# Replacements in a nanobody against a DUF2442 protein

The target is a DUF2442 domain-containing protein from Bacillota.

Target sequence: MGKITEVILGDDYLVTVRFDNNHSVTINMKKKLHTARFSELRDKQVFNAAKTDGKSVHWPGGISIAISEIMEIVIK

Starting nanobody (VHH), numbered sequentially along the chain: EVQLVESGGGLVQPGRSLTLSCAASGFTVEDAFVGWYRQAPGKQRELVAAIMEDIIIQADSVKGRFTISRDNAKNSIYLQMNSLRPEDTALYYCAARFIGERDFYWGQGTQVTVSS

Predicted complex (target, then binder):
């Protein structure tokens, strides 16, 4: 039910996603940049190219996070 | 035994502030999804704000006015409520969901009433 309607990229690798139920999630990606999965996001051109399919946030190179499950917990 | 005990509710005038506190026992707040829900008369319970690790969730209607925080040394979470409005009137519940569990644990709630 909760679908991502907007992705807002903030300073210092903050990612805010807004849902169609008037809630927002803010994730600090900075600590994740040290992992192999997310290390390419250190390049701001890659980080700023985020897109959404409504259920996850995607970056170039196959990098993604799925956050709809978090909103399912929140909305209940 | 898991317990969540809310405090800090009351009657305040519009535009004023309140701080809600939730003291937790039987688990470590740092290791759980913890947050605040509210329920106004005749309405369904809604999430106000929650925190887990590096993730903060909040309702858009309270953004910029309410701030959730966690004090691991006191095993407590707080909700700072600024610029209160009559529509913020509700019973506010502290809630927790632990890693590896599906169900939530709930406090008994603390009433917040915003009226002239």
């Amino acid at each position: 039910m909760g679908k991502i309607t907007e992705v807002i990229l903030g300073d210092d690798y903050l990612v805010t996603v807004r849902f169609d139920n008037n809630h927002s999630v803010t994730i600090n990606m900075k600590k994740k940049l040290h992992t192999a999965r997310f290390s390419e996001l250190r390049d701001k051109q890659v980080f700023n190219a985020a897109k959404t399919d409504g259920k996850s946030v995607h970056w170039p190179g196959g990098i993604s996070i799925a956050i709809s499950e978090i909103m399912e917990i929140v909305i209940k | 035994e898991v317990q969540l005990v809310e405090s800090g509710g009351g009657l305040v005038q519009p535009g004023r502030s309140l701080t809600l506190s939730c003291a937790a026992s039987g688990f470590t707040v740092e290791d759980a999804f913890v947050g605040w829900y509210r329920q106004a008369p005749g309405k369904q319970r809604e999430l106000v704000a929650a925190i887990m690790e590096d993730i903060i969730i909040q309702a858009d209607s309270v953004k910029g006015r309410f701030t959730i925080s966690r004090d691991n040394a006191k095993n407590s979470i707080y909700l700072q409520m600024n610029s209160l409005r009559p529509e913020d009137t509700a019973l506010y519940y502290c809630a927790a969901r632990f890693i590896g569990e599906r169900d939530f644990y709930w406090g008994q709630g603390t009433q917040v009433t915003v009226s002239s």

All structures and binding outcomes here are predictions, with no experimental measurements behind them.

## CDR2 and the target's strand

What happens when the binder's Asp54 changes to Lys?

Result: Predicted binding is much weaker, so the starting design remains the baseline. Asp54 pairs its backbone with target Asn28 and forms a salt bridge with target Lys31. The mutant has no reliable pose, plausibly because two positive charges now meet.

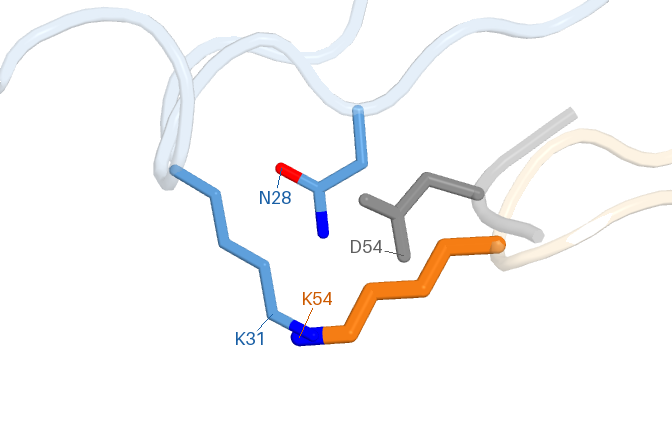
Asp54 to Lys, laid onto the baseline pose, with the old side chain gray, the new one orange and target Asn28 and Lys31 blue. In every panel, a dashed line is a polar contact in that particular model; the text follows the consensus of the predictions, so the two can differ.

How does changing the binder's Ala59 to Val fare?

Result: The calculation strongly disfavors it. Ala59 rests against target His23, whereas with the larger valine the binder cannot be placed confidently.

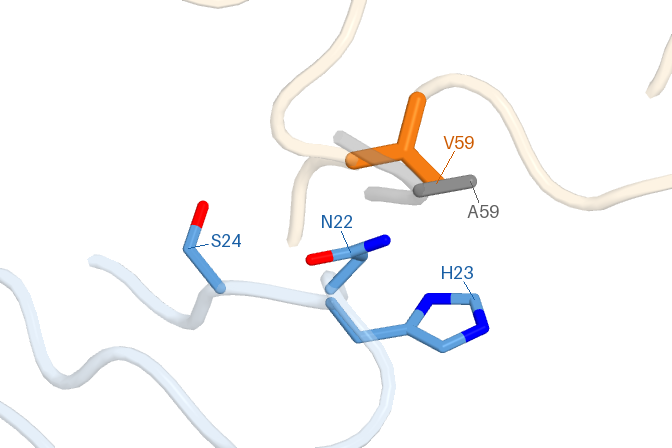
Ala59 to Val, beside target Asn22, His23 and Ser24.

What does Ile57 to Pro do in the binder?

Result: Predicted affinity falls sharply. Ile57 contacts target Val25, Ile70, Met71 and Val74, and the mutant has no dependable pose. Proline probably covers this hydrophobic patch poorly and distorts the neighboring backbone pairing.

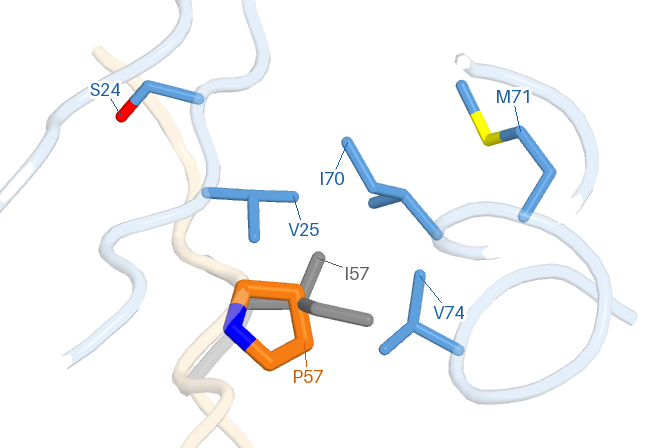
Ile57 to Pro, with target Val25, Ile70, Met71 and Val74.

And the binder's Ala59 to Ile?

Result: Predicted binding is greatly reduced. Alanine's fit against target His23 again gives way to an uncertain pose. Like valine, isoleucine branches at the β-carbon, which may crowd this site.

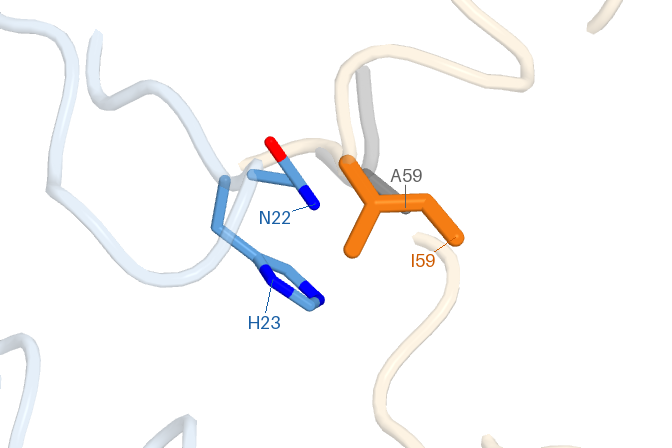
Ala59 to Ile, laid onto the baseline pose, beside target Asn22 and His23.

What about Ala59 to Leu at the same position?

Result: Predicted binding is much stronger, and this mutant becomes the baseline. Leucine reaches target Asn22 as well as His23, perhaps because it branches farther from the backbone. Binder Asp60 and Arg97 gain hydrogen bonds to the backbones of target Ser24 and Ile73, respectively, and binder Phe104 now meets target Val74.

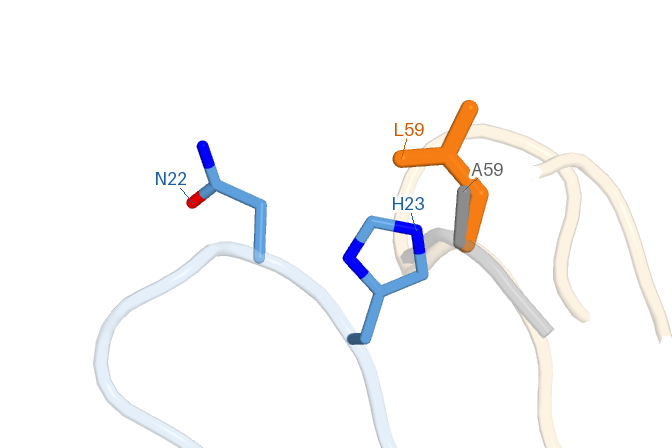
Ala59 to Leu, next to target Asn22 and His23.

## Around the target's Val74 and His23

What follows from changing Ala50 to Asp in the binder's CDR2?

Result: The predicted effect is negative. Ala50 only grazes target Val74, and aspartate finds no steady partner, suggesting that charge is unwelcome here. Binder Tyr37 loses its hydrogen bond to the Val74 backbone, while binder Phe33 and Ile55 lose target Ile73 and Ile27, respectively.

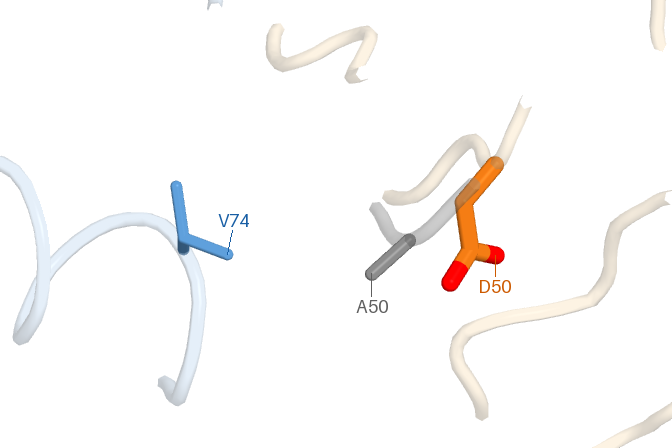
Ala50 to Asp, near target Val74.

How does Phe33 to Leu, in the binder's CDR1, compare?

Result: Predicted binding is essentially unchanged, and Phe33 stays. The ring covers target Ile70, Ile73 and Val74, while leucine keeps only Val74. The contacts do not readily explain why this costs so little.

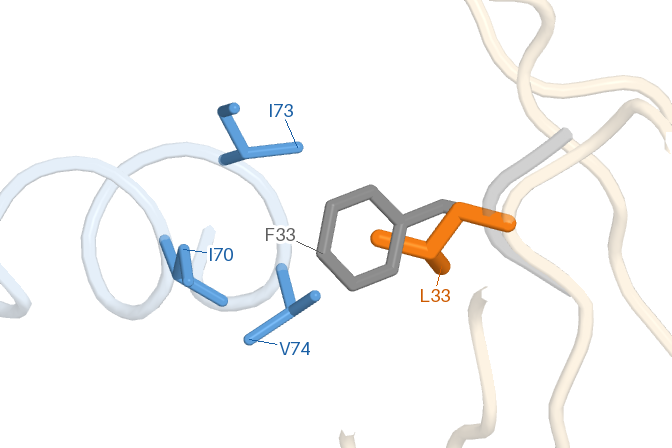
Phe33 to Leu, with target Ile70, Ile73 and Val74.

What if the binder's Leu59 changes to Thr?

Result: Predicted affinity falls steeply. Packing against target Asn22 and His23 gives way to a hydrogen bond to the Asn22 backbone, and binder Leu47 and Asp60 lose hydrogen bonds to target His23 and the Ser24 backbone. Threonine is also β-branched, which supports the crowding explanation.

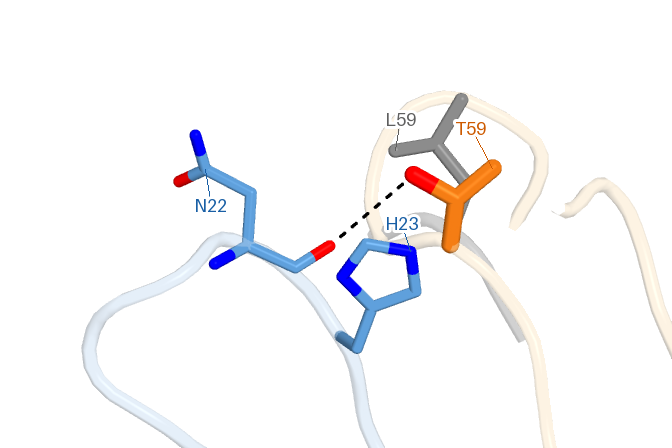
Leu59 to Thr, beside target Asn22 and His23.

And Leu59 to Asn instead?

Result: Predicted binding is weaker, so Leu59 stays. Asparagine only brushes target Asn22 and His23, and the same hydrogen bonds disappear. Its shape resembles leucine's, so nonpolar character probably matters too.

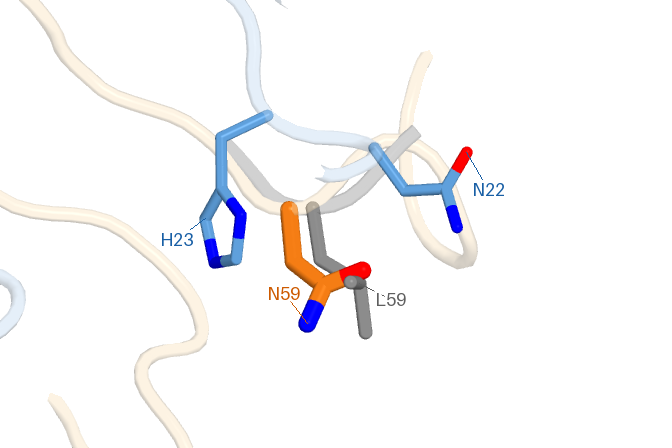
Leu59 to Asn, beside target Asn22 and His23.

How does the binder respond to Ala50 to Arg?

Result: The calculation disfavors this mutant. Despite its length, arginine merely skims target Val74 and Ile75. Binder Tyr37 loses its hydrogen bond, and binder Ile55 and Ile57 lose target Ile70 and Met71, respectively. With either charge disfavored, a small neutral residue seems to fit best.

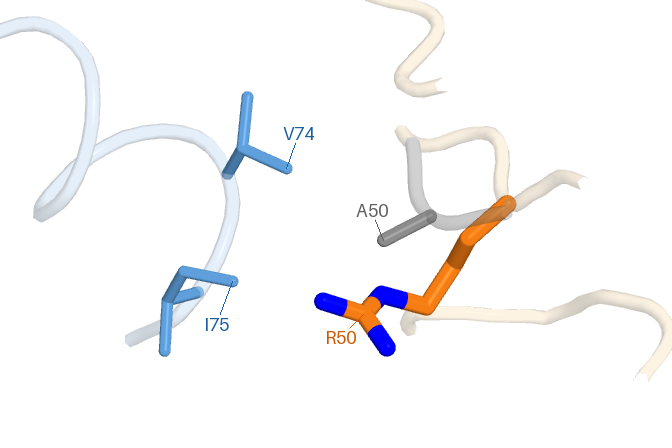
Ala50 to Arg, near target Val74 and Ile75.

## Beside the target's Ile27 and Asn28

What is the effect of Ile55 to Gln in the binder's CDR2?

Result: Predicted binding is reduced. Both side chains contact target Ile27 and Ile70, but binder Tyr37, Asp54 and Arg97 lose hydrogen bonds to the target's backbone. A polar amide on this hydrophobic surface may shift how the binder sits.

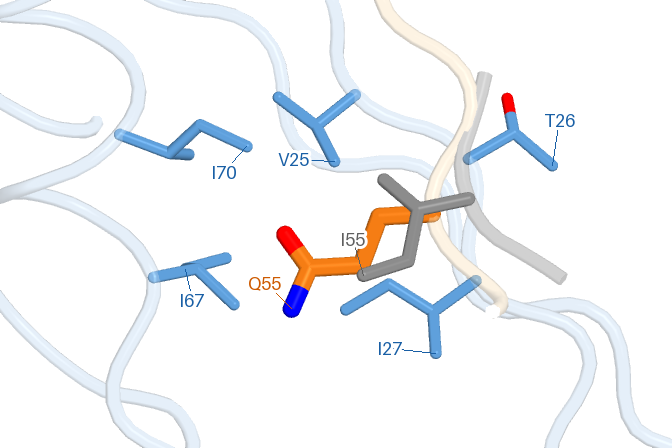
Ile55 to Gln, with target Val25, Thr26, Ile27, Ile67 and Ile70.

What comes of changing the binder's Asp54 to Ser?

Result: Predicted affinity falls. In this baseline Asp54 shows only its backbone hydrogen bond with target Asn28, which serine keeps, so direct contacts do not explain the drop. Together with the lysine mutant, it suggests that negative charge near target Lys31 helps.

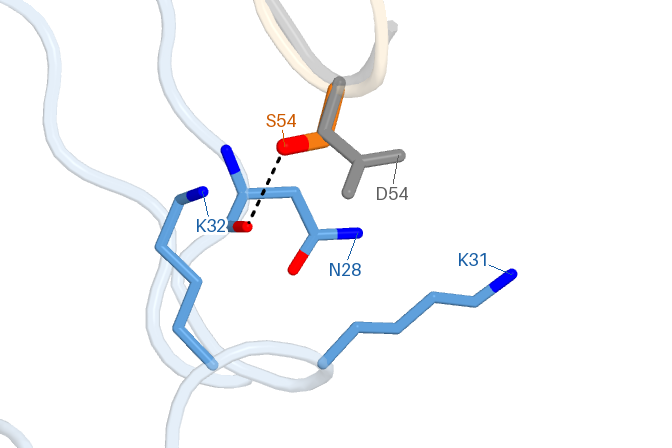
Asp54 to Ser, near target Asn28, Lys31 and Lys32.

## The target's C-terminal helix and the adjacent strand

What happens with Phe104 to Asp in the binder's CDR3?

Result: Predicted binding is improved, and Asp104 joins Leu59 in the baseline. Hydrophobic contact with target Val74 is traded for a salt bridge with target Lys76, a charge pairing that probably accounts for the gain. Binder Arg97 now packs against target Val74, and binder Asp54 against target Asn28.

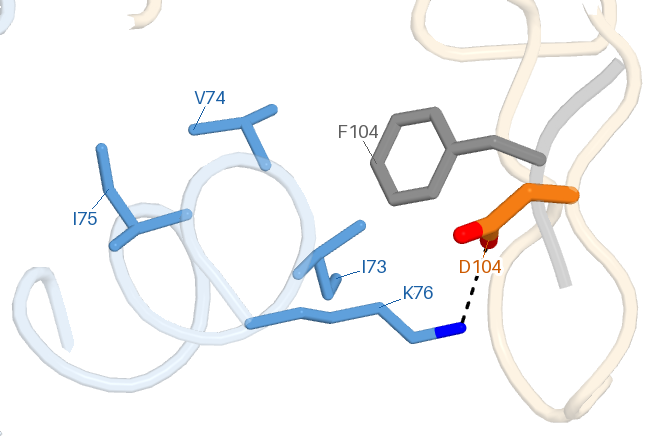
Phe104 to Asp, with target Ile73, Val74, Ile75 and Lys76.

How does the binder's Ile55 to Val turn out?

Result: The predicted effect is negative. Valine, one carbon smaller, keeps target Ile70 but no longer reaches target Ile27, and the packing just gained by binder Asp54 and Arg97 is lost. This position appears to need both reach and hydrophobicity.

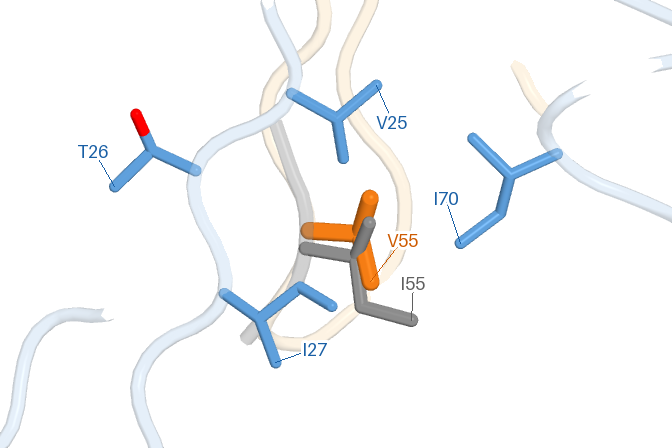
Ile55 to Val, with target Val25, Thr26, Ile27 and Ile70.

Next door in the binder, what does Ile56 to Ala do?

Result: Predicted binding is far weaker. Backbone pairing with target Thr26 survives, but binder Phe33 loses target Ile70 and Val74, and binder Tyr37 loses its hydrogen bond. Isoleucine favors an extended strand more than alanine does, so it may hold the wider interface in position.

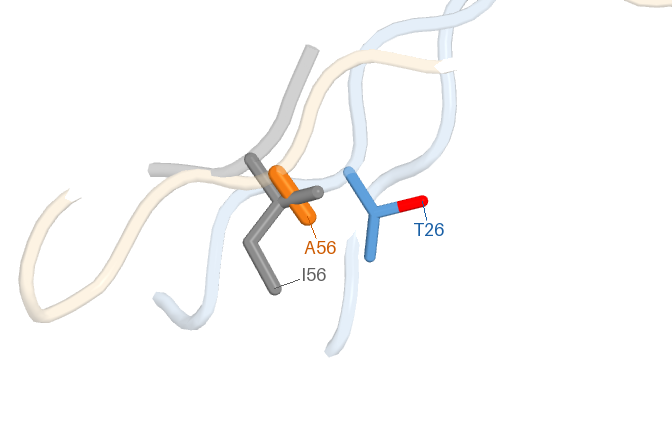
Ile56 to Ala, opposite target Thr26.

What about Arg97 to Lys in the binder's CDR3?

Result: Predicted affinity rises, and Lys97 enters the baseline. Both residues lie against target Ile73 and Val74, but lysine hydrogen-bonds to the backbone of target Lys76 instead of Val74 and gives up packing against Lys76. Its smaller tip may suit the chain's end better, even though binder Asp60 loses its salt bridge with target Arg18.

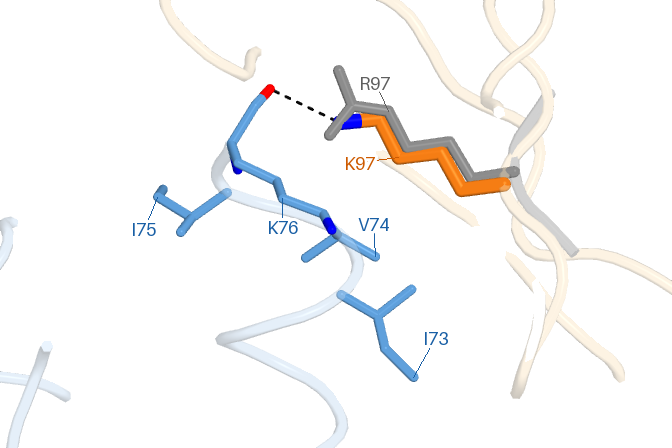
Arg97 to Lys, with target Ile73, Val74, Ile75 and Lys76.

How does the binder fare with Phe33 to Met?

Result: The mutant is disfavored by the calculation. Methionine still touches target Ile70, Ile73 and Val74, but binder Ile55 and Ile57 both lose Ile70. Since leucine is tolerated, the cause may be methionine's flexibility more than the missing ring.

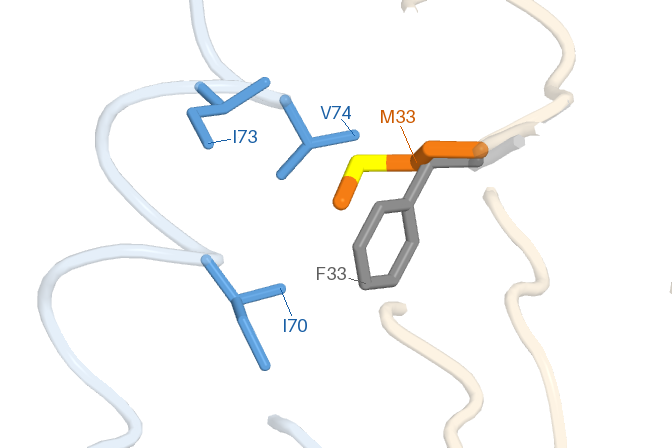
Phe33 to Met, with target Ile70, Ile73 and Val74.

What if the binder's Ile57 changes to Met?

Result: Predicted binding is reduced, and Ile57 stays. Methionine keeps target Val25, Met71 and Val74, but both it and binder Ile55 lose target Ile70. Isoleucine's compact shape probably fills the space between strand and helix better.

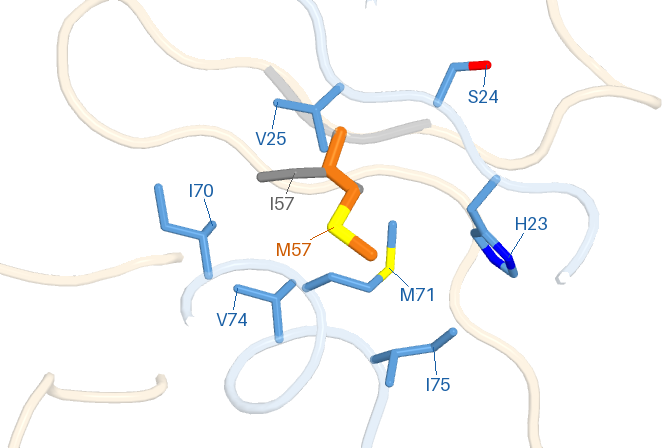
Ile57 to Met, with target Val25, Ile70, Met71 and Val74.

## The whole interface

The best design of the series combines Ala59 to Leu, Arg97 to Lys and Phe104 to Asp. Its predicted binding is much stronger than that of the starting design, and its interface is modelled with confidence.

Final sequence: EVQLVESGGGLVQPGRSLTLSCAASGFTVEDAFVGWYRQAPGKQRELVAAIMEDIIIQLDSVKGRFTISRDNAKNSIYLQMNSLRPEDTALYYCAAKFIGERDDYWGQGTQVTVSS

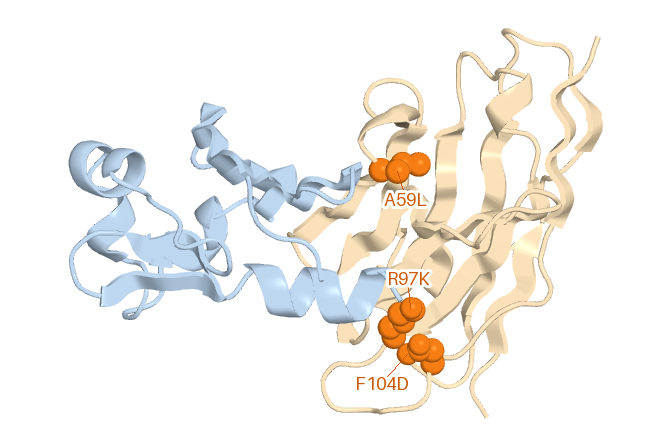
The final complex, with the target pale blue, the binder pale orange and the side chains that differ from the start as orange spheres.

Along the target's strand, the predictions favor backbone pairing of binder Asp54, Ile56, Gln58 and Asp60 with target Asn28, Thr26, Ser24 and Asn22, respectively. Side chains matter here too: the favored binder has an acidic residue at 54, strand-forming isoleucine at 56, and leucine at 59 against target Asn22 and His23.

On the hydrophobic surface between strand and helix, they favor isoleucine at binder positions 55 and 57 and phenylalanine or leucine at 33, supported by framework Tyr37 and Leu47. Near target Lys76, they favor binder Lys97 and Asp104, although the latter's salt bridge is not among the final model's main contacts.

The calculations argue against β-branched or polar residues at binder position 59, charge at 50, lysine or serine at 54, a shorter or polar side chain at 55, alanine at 56, proline at 57, and methionine at 33 or 57.